The target is a histidine kinase from unclassified Caldilineaceae, possibly a single domain of it.

Target sequence: MDRDQLIARKERVQREILLLQRQISSANMNPAGNSAKRQKKQIRGLEAKLERLMAEEGDLRIQIDKAPVEED

Starting nanobody, numbered sequentially along the chain: QVQLQESGGGLVQAGGSLRLSCAASGTTGSIPLSGWYRQAPGKEREFVAAILITGSTLYADSVKGRFTISRDNAKNTVYLQMNSLKPEDTAVYYCAVYAVNRRRLTFDDYWGQGTQVTVSS

Predicted structure:
């Protein structure tokens, strides 16, 4: 994968991270009187996915840092 | 705001070892990536090693098998163990942290001041 493709992929992963952060924030604002165990399990699942996406974004960042830069 | 303090640099003979430390202070929340970069005189800064939020590690080809990155979450400290050092490893080593700013929804870089590593032949 060349540098431009890595950058485009990283940008897509960043958008997924931001959307997922919004989803977690919305889930944590659950209406009063409903703190079901299922919701807590769902939030833990979203947080695990967020961790994996953050790892992927970090890996892409390093691949971009290692790729040659074309100045011409 | 995150502040990074590097230590452990110095002068060593080729074949020797050094251990760099990078202590982070301030409120960061999650740190997706912590790592080390280096810059030799007249050269661009280059990637050395990184440890991801999952604990997975990444290395530049030039240091694989000789350098080991690790993290102590209790101390908010990242280490770089450098073994079998070569004169070409001579550089200023910078600690870097890549964090998600949850308030601004941005990806922010934090850098240390750098620590000099000199490997004599």
């Amino acid at each position: 994968m060349d540098r431009d493709q890595l950058i485009a992929r990283k940008e897509r992963v960043q958008r997924e991270i931001l959307l997922l952060q919004r989803q977690i924030s919305s889930a944590n604002m659950n209406p009063a009187g409903n703190s079901a165990k299922r919701q807590k399990k769902q939030i833990r699942g979203l947080e695990a996915k967020l961790e994996r996406l953050m790892a992927e974004e970090g890996d892409l960042r390093i691949q971009i840092d290692k790729a040659p830069v074309e100045e011409d | 705001q995150v502040q990074l303090q590097e230590s452990g640099g110095g002068l060593v003979q080729a074949g020797g070892s050094l251990r760099l430390s990078c202590a982070a202070s301030g409120t960061t929340g999650s740190i997706p990536l912590s790592g080390w970069y280096r810059q030799a005189p007249g050269k661009e800064r280059e990637f050395v090693a990184a440890i991801l939020i999952t604990g997975s590690t990444l290395y530049a080809d030039s240091v694989k098998g000789r350098f080991t990155i690790s993290r102590d979450n209790a101390k908010n400290t990242v280490y770089l163990q450098m073994n079998s050092l070569k004169p070409e490893d001579t550089a200023v080593y910078y600690c870097a942290v890549y964090a998600v700013n949850r308030r601004r929804l941005t990806f922010d870089d934090y850098w240390g001041q750098g620590t000099q590593v000199t490997v004599s032949s």

All structures and changes in binding described here are computed predictions, and none has been measured.

## Candidate 1: Tyr98→Met

The binder's Tyr98, in CDR3, hydrogen-bonds to target Gln14 and Glu57 and rests against Glu57 and Arg61. My guess from the prediction is that Tyr98→Met weakens binding, so the starting design remains the parent, the sequence on which the next candidate is built.

The variant cannot be placed reliably on the target. Methionine has neither a hydroxyl nor a flat ring, so it probably gives up both the hydrogen bonds and the fit.

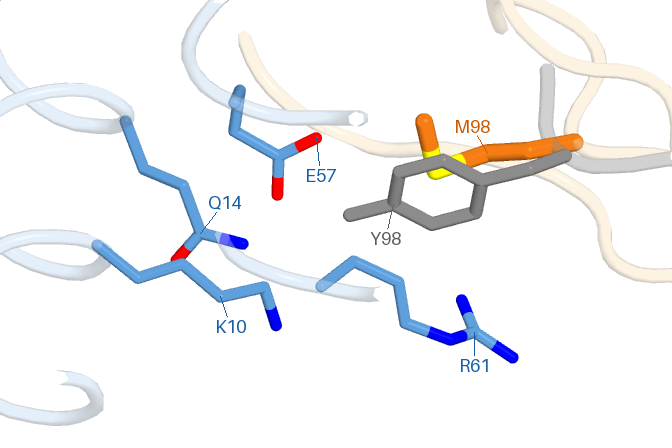
Tyr98→Met laid onto the parent's pose, with the old side chain gray, the new one orange, and target Lys10, Gln14, Glu57 and Arg61 blue. In every panel, a dashed line is a polar contact in that particular model; a bond that most other predictions lack is treated as absent in the text.

## Candidate 2: Leu58→Lys, Tyr59→Met and Arg102→Leu

In the binder's CDR2, Leu58 contacts target Ile62 and Tyr59 grazes Lys66, while Arg102 in CDR3 just reaches target Gln21. Relative to the parent, these mutations seem in the model to favor complex formation, and all three are carried forward.

Lys58 keeps the Ile62 contact and adds a salt bridge to target Asp59. Leu102 settles against Gln21, Met59 stays marginal, and binder Thr54 picks up target Glu51. Either charge pairing or closer packing could help, but a joint change cannot tell us which.

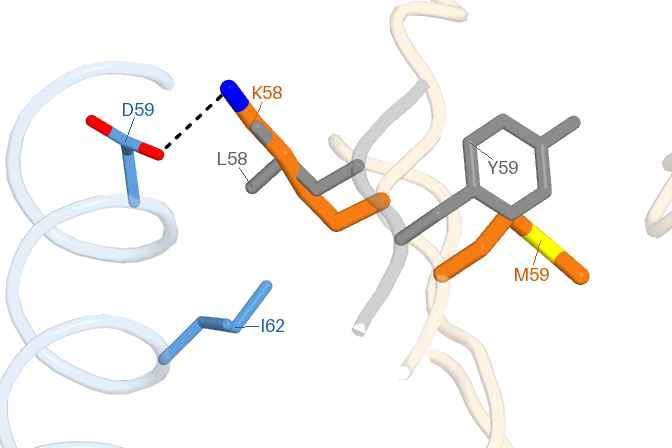
Leu58→Lys and Tyr59→Met with target Asp59 and Ile62.

## Candidate 3: Lys58→His, Val100→Ile and Asp109→Gly

The binder's Lys58 pairs with target Asp59 and touches Ile62. In CDR3, Val100 meets target Met54, and Asp109 forms a salt bridge with target Arg61. Consider the three mutations together, which tend to worsen predicted binding. The parent stays.

No dependable bound structure emerges. Histidine is short and mostly neutral, and glycine has no side chain, so losing both salt bridges is a plausible cause, although the individual effects are unresolved.

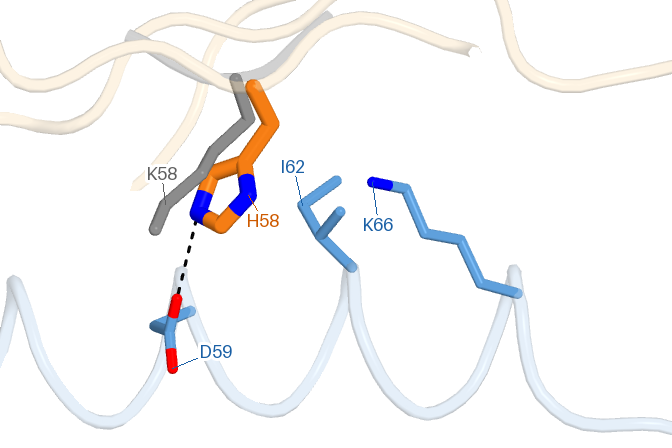
Lys58→His with target Asp59, Ile62 and Lys66.

## Candidate 4: Val100→Phe

The binder's Val100 contacts only Met54 on the target. With the parent as the baseline, Val100→Phe raises predicted affinity, and this candidate becomes the parent.

Phe100 retains Met54 and also reaches target Ile17, Leu18 and Gln21, while binder Phe107 gives up Leu18. The ring probably fills a largely hydrophobic patch that valine is too small to span.

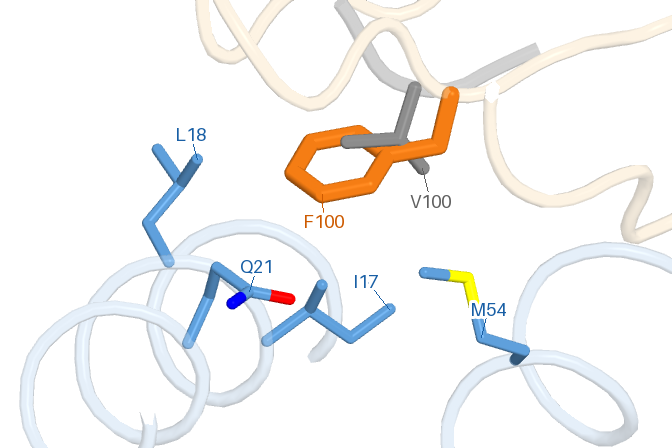
Val100→Phe among target Ile17, Leu18, Gln21 and Met54.

## Candidate 5: Ser30→Thr, Leu33→Gly and Leu102→Ile

In the binder's CDR1, Ser30 touches target Met54 and Leu33 touches Ile62. Binder Leu102 lies against target Gln21. Versus the parent, this variant is predicted to be much the weaker binder, and it is dropped.

The model finds no convincing arrangement of the complex. Leu33→Gly is the most drastic mutation chemically, since it removes a hydrophobic side chain and loosens the backbone. It is a reasonable suspect, but the two subtler mutations could also contribute.

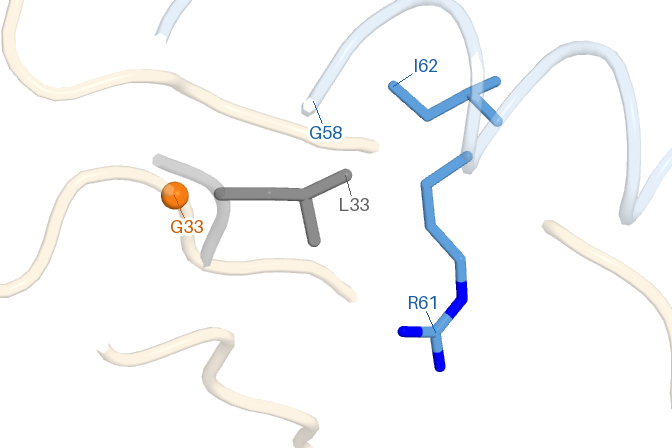
Leu33→Gly laid onto the parent's pose, with target Gly58, Arg61 and Ile62.

## Candidate 6: Phe100→Tyr

The binder's Phe100 spans target Ile17, Leu18, Gln21 and Met54. If the binder takes on Phe100→Tyr, its engagement with the target is expected to be severely impaired. Phenylalanine stays.

Tyr100 keeps Gln21 and Met54 but loses Ile17 and Leu18. The only chemical difference is a hydroxyl, which is costly to bury without a hydrogen-bond partner. It probably pushes the ring away from the nonpolar part of the patch.

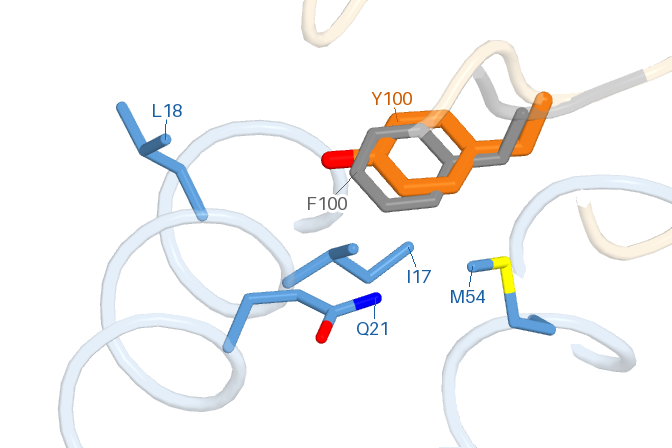
Phe100→Tyr with target Ile17, Leu18, Gln21 and Met54.

## Candidate 7: Pro32→Ile

The binder's Pro32, in CDR1, sits against target Met54. My reading of the prediction is that Pro32→Ile greatly strengthens binding, and it joins the parent.

Ile32 touches the same methionine, and binder Thr54 actually loses target Glu51 and Ala55, so the contacts do not explain the gain. Isoleucine may fit Met54 more snugly, or removing proline's backbone constraint may let the loop settle better.

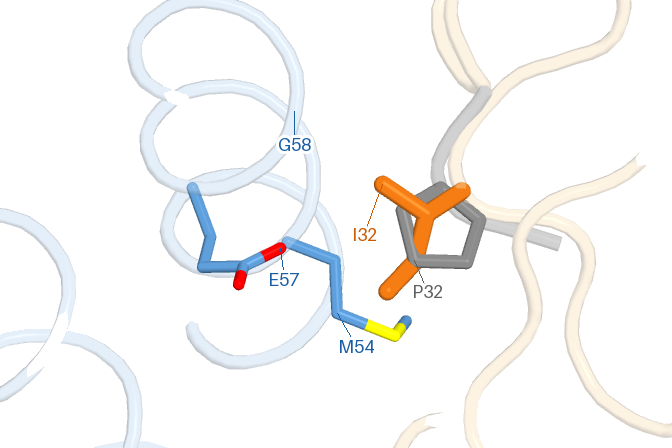
Pro32→Ile beside target Met54, Glu57 and Gly58.

## Candidate 8: Ile53→His

The binder's Ile53, in CDR2, lies across target Glu51, Met54 and Ala55. Relative to the parent, Ile53→His seems to leave predicted complex formation about the same, and it is not adopted.

His53 hydrogen-bonds to Glu51 and keeps the other two contacts. Elsewhere, binder Leu33 and Phe47 gain target Arg61 and Asp65, respectively, while binder Leu52 and Phe100 lose Asp59 and Met54. The new hydrogen bond may do little more than replace those made with water.

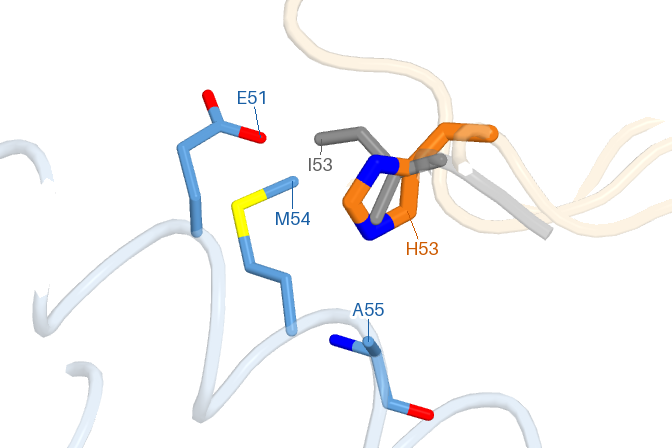
Ile53→His with target Glu51, Met54 and Ala55.

## Candidate 9: Ile32→Tyr

The binder's Ile32 contacts target Met54. Consider Ile32→Tyr, which in the model worsens binding sharply. The parent keeps isoleucine.

Tyr32 touches Met54 and Glu57 and hydrogen-bonds to Glu57 and Arg61, and binder Leu33 also reaches Arg61. However, binder Ser30 and Ile53 lose Met54, and Leu52 loses target Asp59. The bulky ring probably displaces its neighbors. Notice that a residue can gain bonds while the interface as a whole suffers.

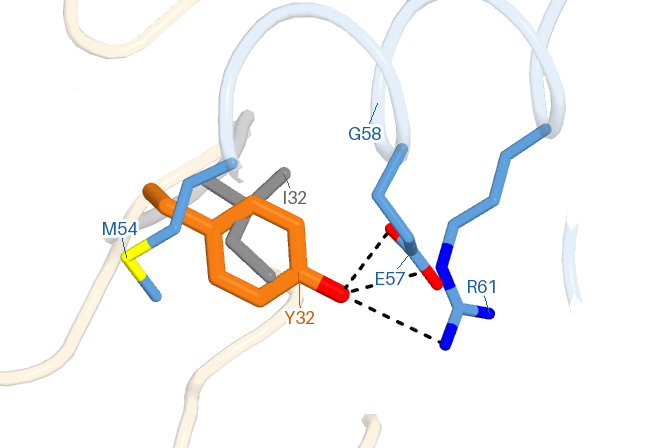
Ile32→Tyr with target Met54, Glu57, Gly58 and Arg61.

## Candidate 10: Lys58→Leu

The binder's Lys58 bridges to target Asp59 and leans on Ile62, and this mutation restores the starting residue. With the parent as the baseline, Lys58→Leu keeps predicted affinity roughly level. Lysine is retained.

Leu58 preserves the Ile62 contact, but the salt bridge disappears and binder Leu52 also loses Asp59. The bridge therefore appears to add little in this parent, which cautions against crediting it for the gain in candidate 2.

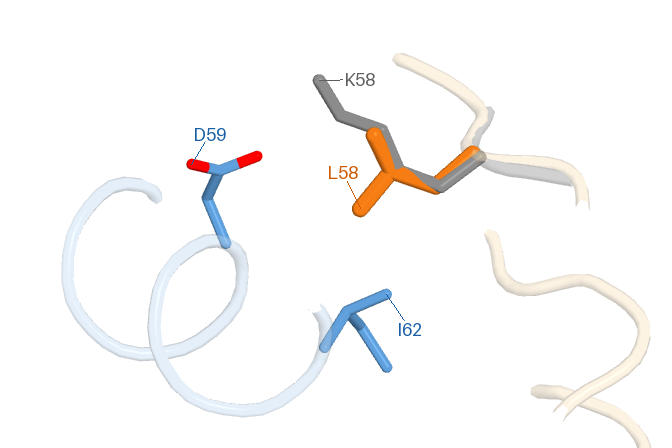
Lys58→Leu with target Asp59 and Ile62.

## Candidate 11: Met59→Trp

In the current parent, the binder's Met59 makes a backbone hydrogen bond to target Lys66. Versus the parent, the Met59→Trp variant is probably an equally good binder by prediction, and methionine stays.

Trp59 makes the same bond and adds no contact. An interaction through the backbone places few demands on the side chain, which likely explains the tolerance.

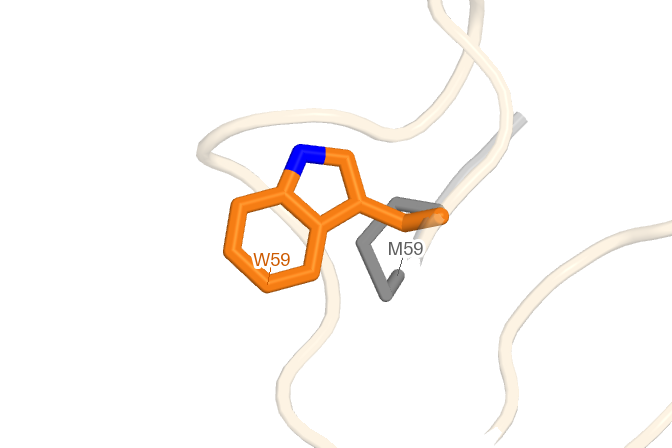
Met59→Trp, with no target residue near enough to be drawn.

## Candidate 12: Ile53→Phe

The binder's Ile53 covers target Glu51, Met54 and Ala55. If the binder takes on Ile53→Phe, its modelled engagement with the target will likely be preserved. The parent is unchanged.

Phe53 covers the same three residues. Binder Leu33 and Phe47 again gain target Arg61 and Asp65, while Ile32 loses Met54 and Leu52 loses Asp59. With isoleucine, histidine and phenylalanine performing alike, this position looks like a permissive surface site.

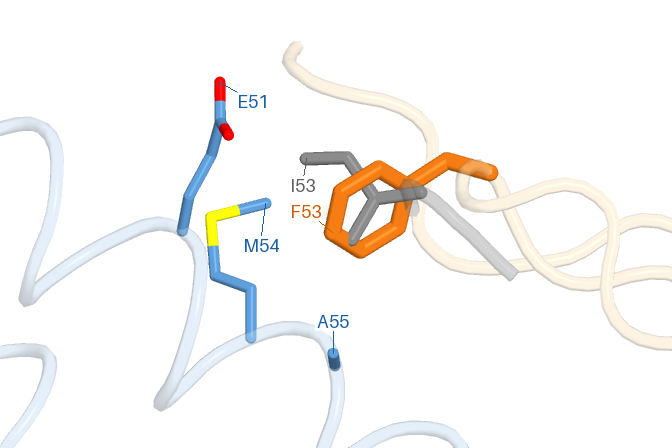
Ile53→Phe with target Glu51, Met54 and Ala55.

## Candidate 13: Asp109→Gly

The binder's Asp109 forms a salt bridge with target Arg61. Going by the prediction, my guess is that Asp109→Gly weakens binding drastically, so aspartate stays.

The complex no longer has a trustworthy structure. Glycine removes the charge and may also make CDR3 too flexible. This mutation alone could account for the setback in candidate 3. Compare binder Lys58: two salt bridges in one interface can differ greatly in apparent value.

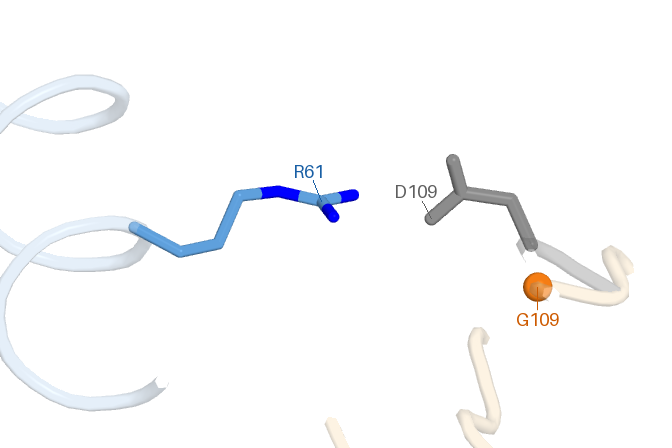
Asp109→Gly laid onto the parent's pose, with target Arg61.

## Candidate 14: Leu105→Phe

The binder's Leu105, in CDR3, rests on target Gln21 and Arg22. Relative to the parent, Leu105→Phe appears to leave computed complex formation essentially unaffected, and it is not carried forward.

Phe105 keeps both contacts and adds target Leu18. Binder Phe100 already covers that leucine, so a second ring may have little nonpolar surface left to bury.

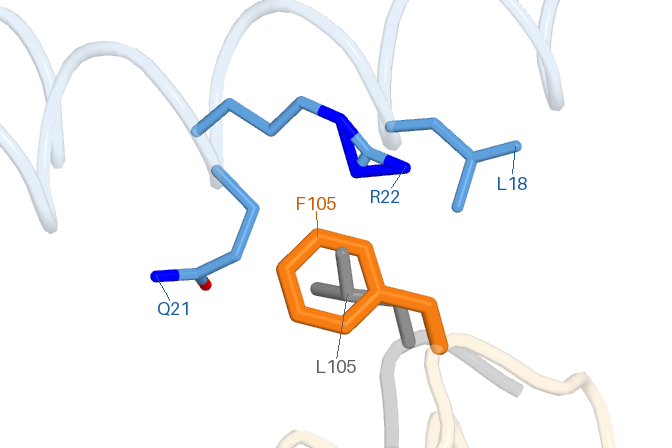
Leu105→Phe with target Leu18, Gln21 and Arg22.

## Candidate 15: Leu52→Arg, Phe100→Val and Leu102→Tyr

The binder's Leu52, in CDR2, touches target Gly58 and Asp59. Binder Phe100 spans target Ile17, Leu18, Gln21 and Met54, and Leu102 meets Gln21. Consider these mutations as a set, which tends to worsen modelled binding. The parent stands.

Arg52 forms a salt bridge with Asp59, while binder Lys58 loses its own and sits near the like charge of target Lys66. Binder Met59 also loses its backbone bond. Val100 only brushes Leu18 and Met54, although Tyr102 now reaches Ile17, Leu18 and Gln21. Candidate 4 suggests that shrinking position 100 is costly, but the rearranged charges may share the blame.

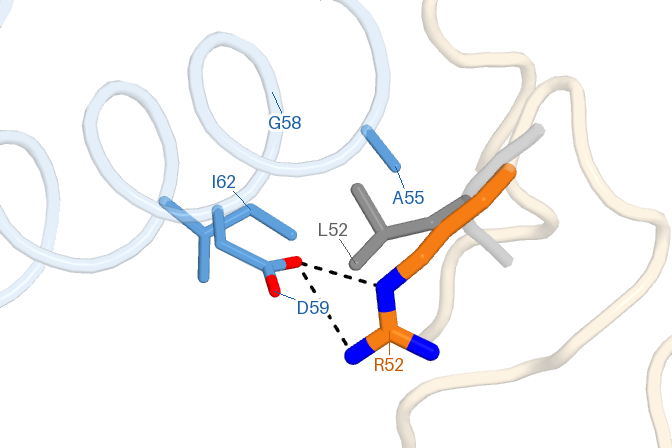
Leu52→Arg with target Ala55, Gly58, Asp59 and Ile62.

## Candidate 16: Ile32→Arg, Leu33→Thr and Asp108→Ser

The binder's Ile32 contacts target Met54, and Leu33 contacts Gly58 and Ile62. Binder Asp108, in CDR3, has no lasting partner on the target. With the parent as the baseline, these mutations lower predicted affinity steeply, and none is kept.

The model cannot settle on a bound arrangement. Replacing two hydrophobic CDR1 residues with a charged one and a small polar one probably disrupts their packing, though an indirect effect of Asp108→Ser cannot be excluded.

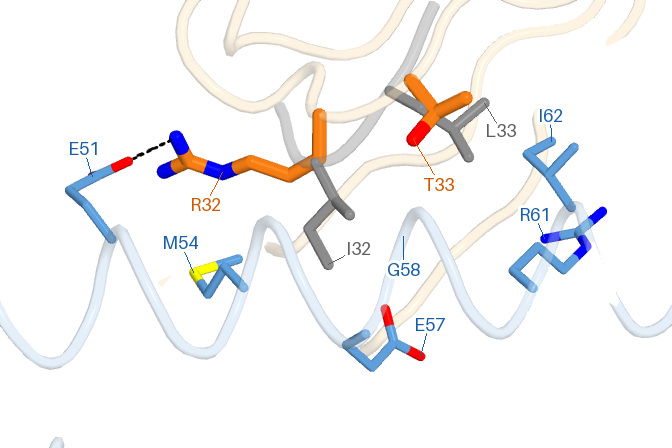
Leu33→Thr and Ile32→Arg with target Glu51, Met54, Glu57, Gly58, Arg61 and Ile62.

## Candidate 17: Ala50→Phe, Leu52→Tyr and Phe100→Ser

In the binder's CDR2, Ala50 grazes target Ile62 and Leu52 touches Gly58 and Asp59. Binder Phe100 covers target Ile17, Leu18, Gln21 and Met54. Versus the parent, this variant is computed to be a far weaker binder, and it is set aside.

Phe50 reaches target Gly58, Arg61 and Ile62, and Tyr52 reaches Met54, Ala55 and Gly58, but binder Leu33 loses both its contacts. Ser100 makes only a hydrogen bond to Gln21. Crowding by the new rings and loss of hydrophobic packing at position 100 are both plausible causes.

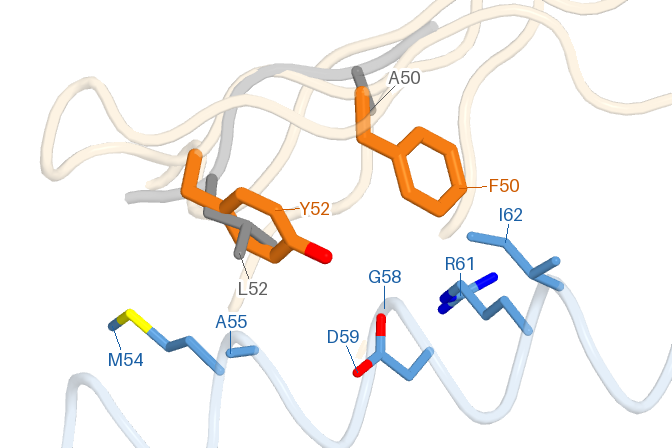
Leu52→Tyr and Ala50→Phe, with the parent laid onto the new pose, beside target Met54, Ala55, Gly58, Asp59, Arg61 and Ile62.

## What the target wants

The best design overall is candidate 7, which carries Pro32→Ile, Leu58→Lys, Tyr59→Met, Val100→Phe and Arg102→Leu. It is predicted to bind far better than the starting nanobody, with a confidently modelled interface.

Final sequence: QVQLQESGGGLVQAGGSLRLSCAASGTTGSIILSGWYRQAPGKEREFVAAILITGSTKMADSVKGRFTISRDNAKNTVYLQMNSLKPEDTAVYYCAVYAFNLRRLTFDDYWGQGTQVTVSS

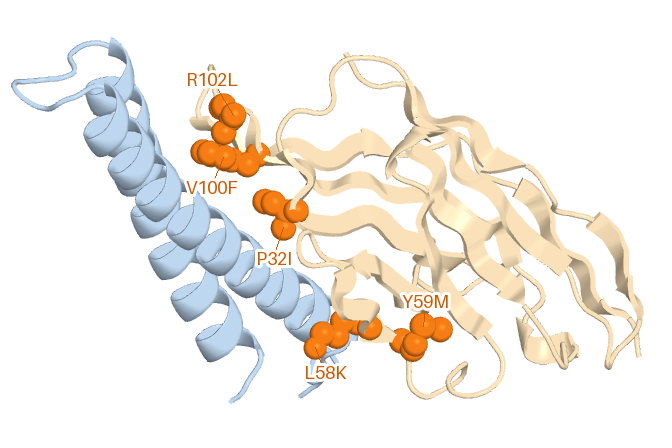
The final complex, with the target pale blue, the binder pale orange and the side chains that differ from the start as orange spheres.

The predictions favor well-fitted hydrophobic side chains on this helical surface. Binder position 100 does best with phenylalanine over target Ile17, Leu18, Gln21 and Met54, and position 32 with isoleucine against Met54. Leu33, against target Gly58 and Ile62, also looks worth keeping, although it is only changed alongside other residues.

They also favor two polar anchors in the binder: Tyr98, hydrogen-bonded to target Gln14 and Glu57, and Asp109, paired with target Arg61. Binder Tyr37, Phe47 and Phe107 contact the target too, but their importance is untested. Binder positions 53, 58, 59 and 105 tolerate the single substitutions tried without a clear gain.

The predictions argue against tyrosine at binder positions 32 and 100 and against removing either polar anchor. Less directly, they disfavor a small residue at position 100 and small or polar replacements at 33. An added hydrogen bond or salt bridge is not expected to help if it costs the packing around it.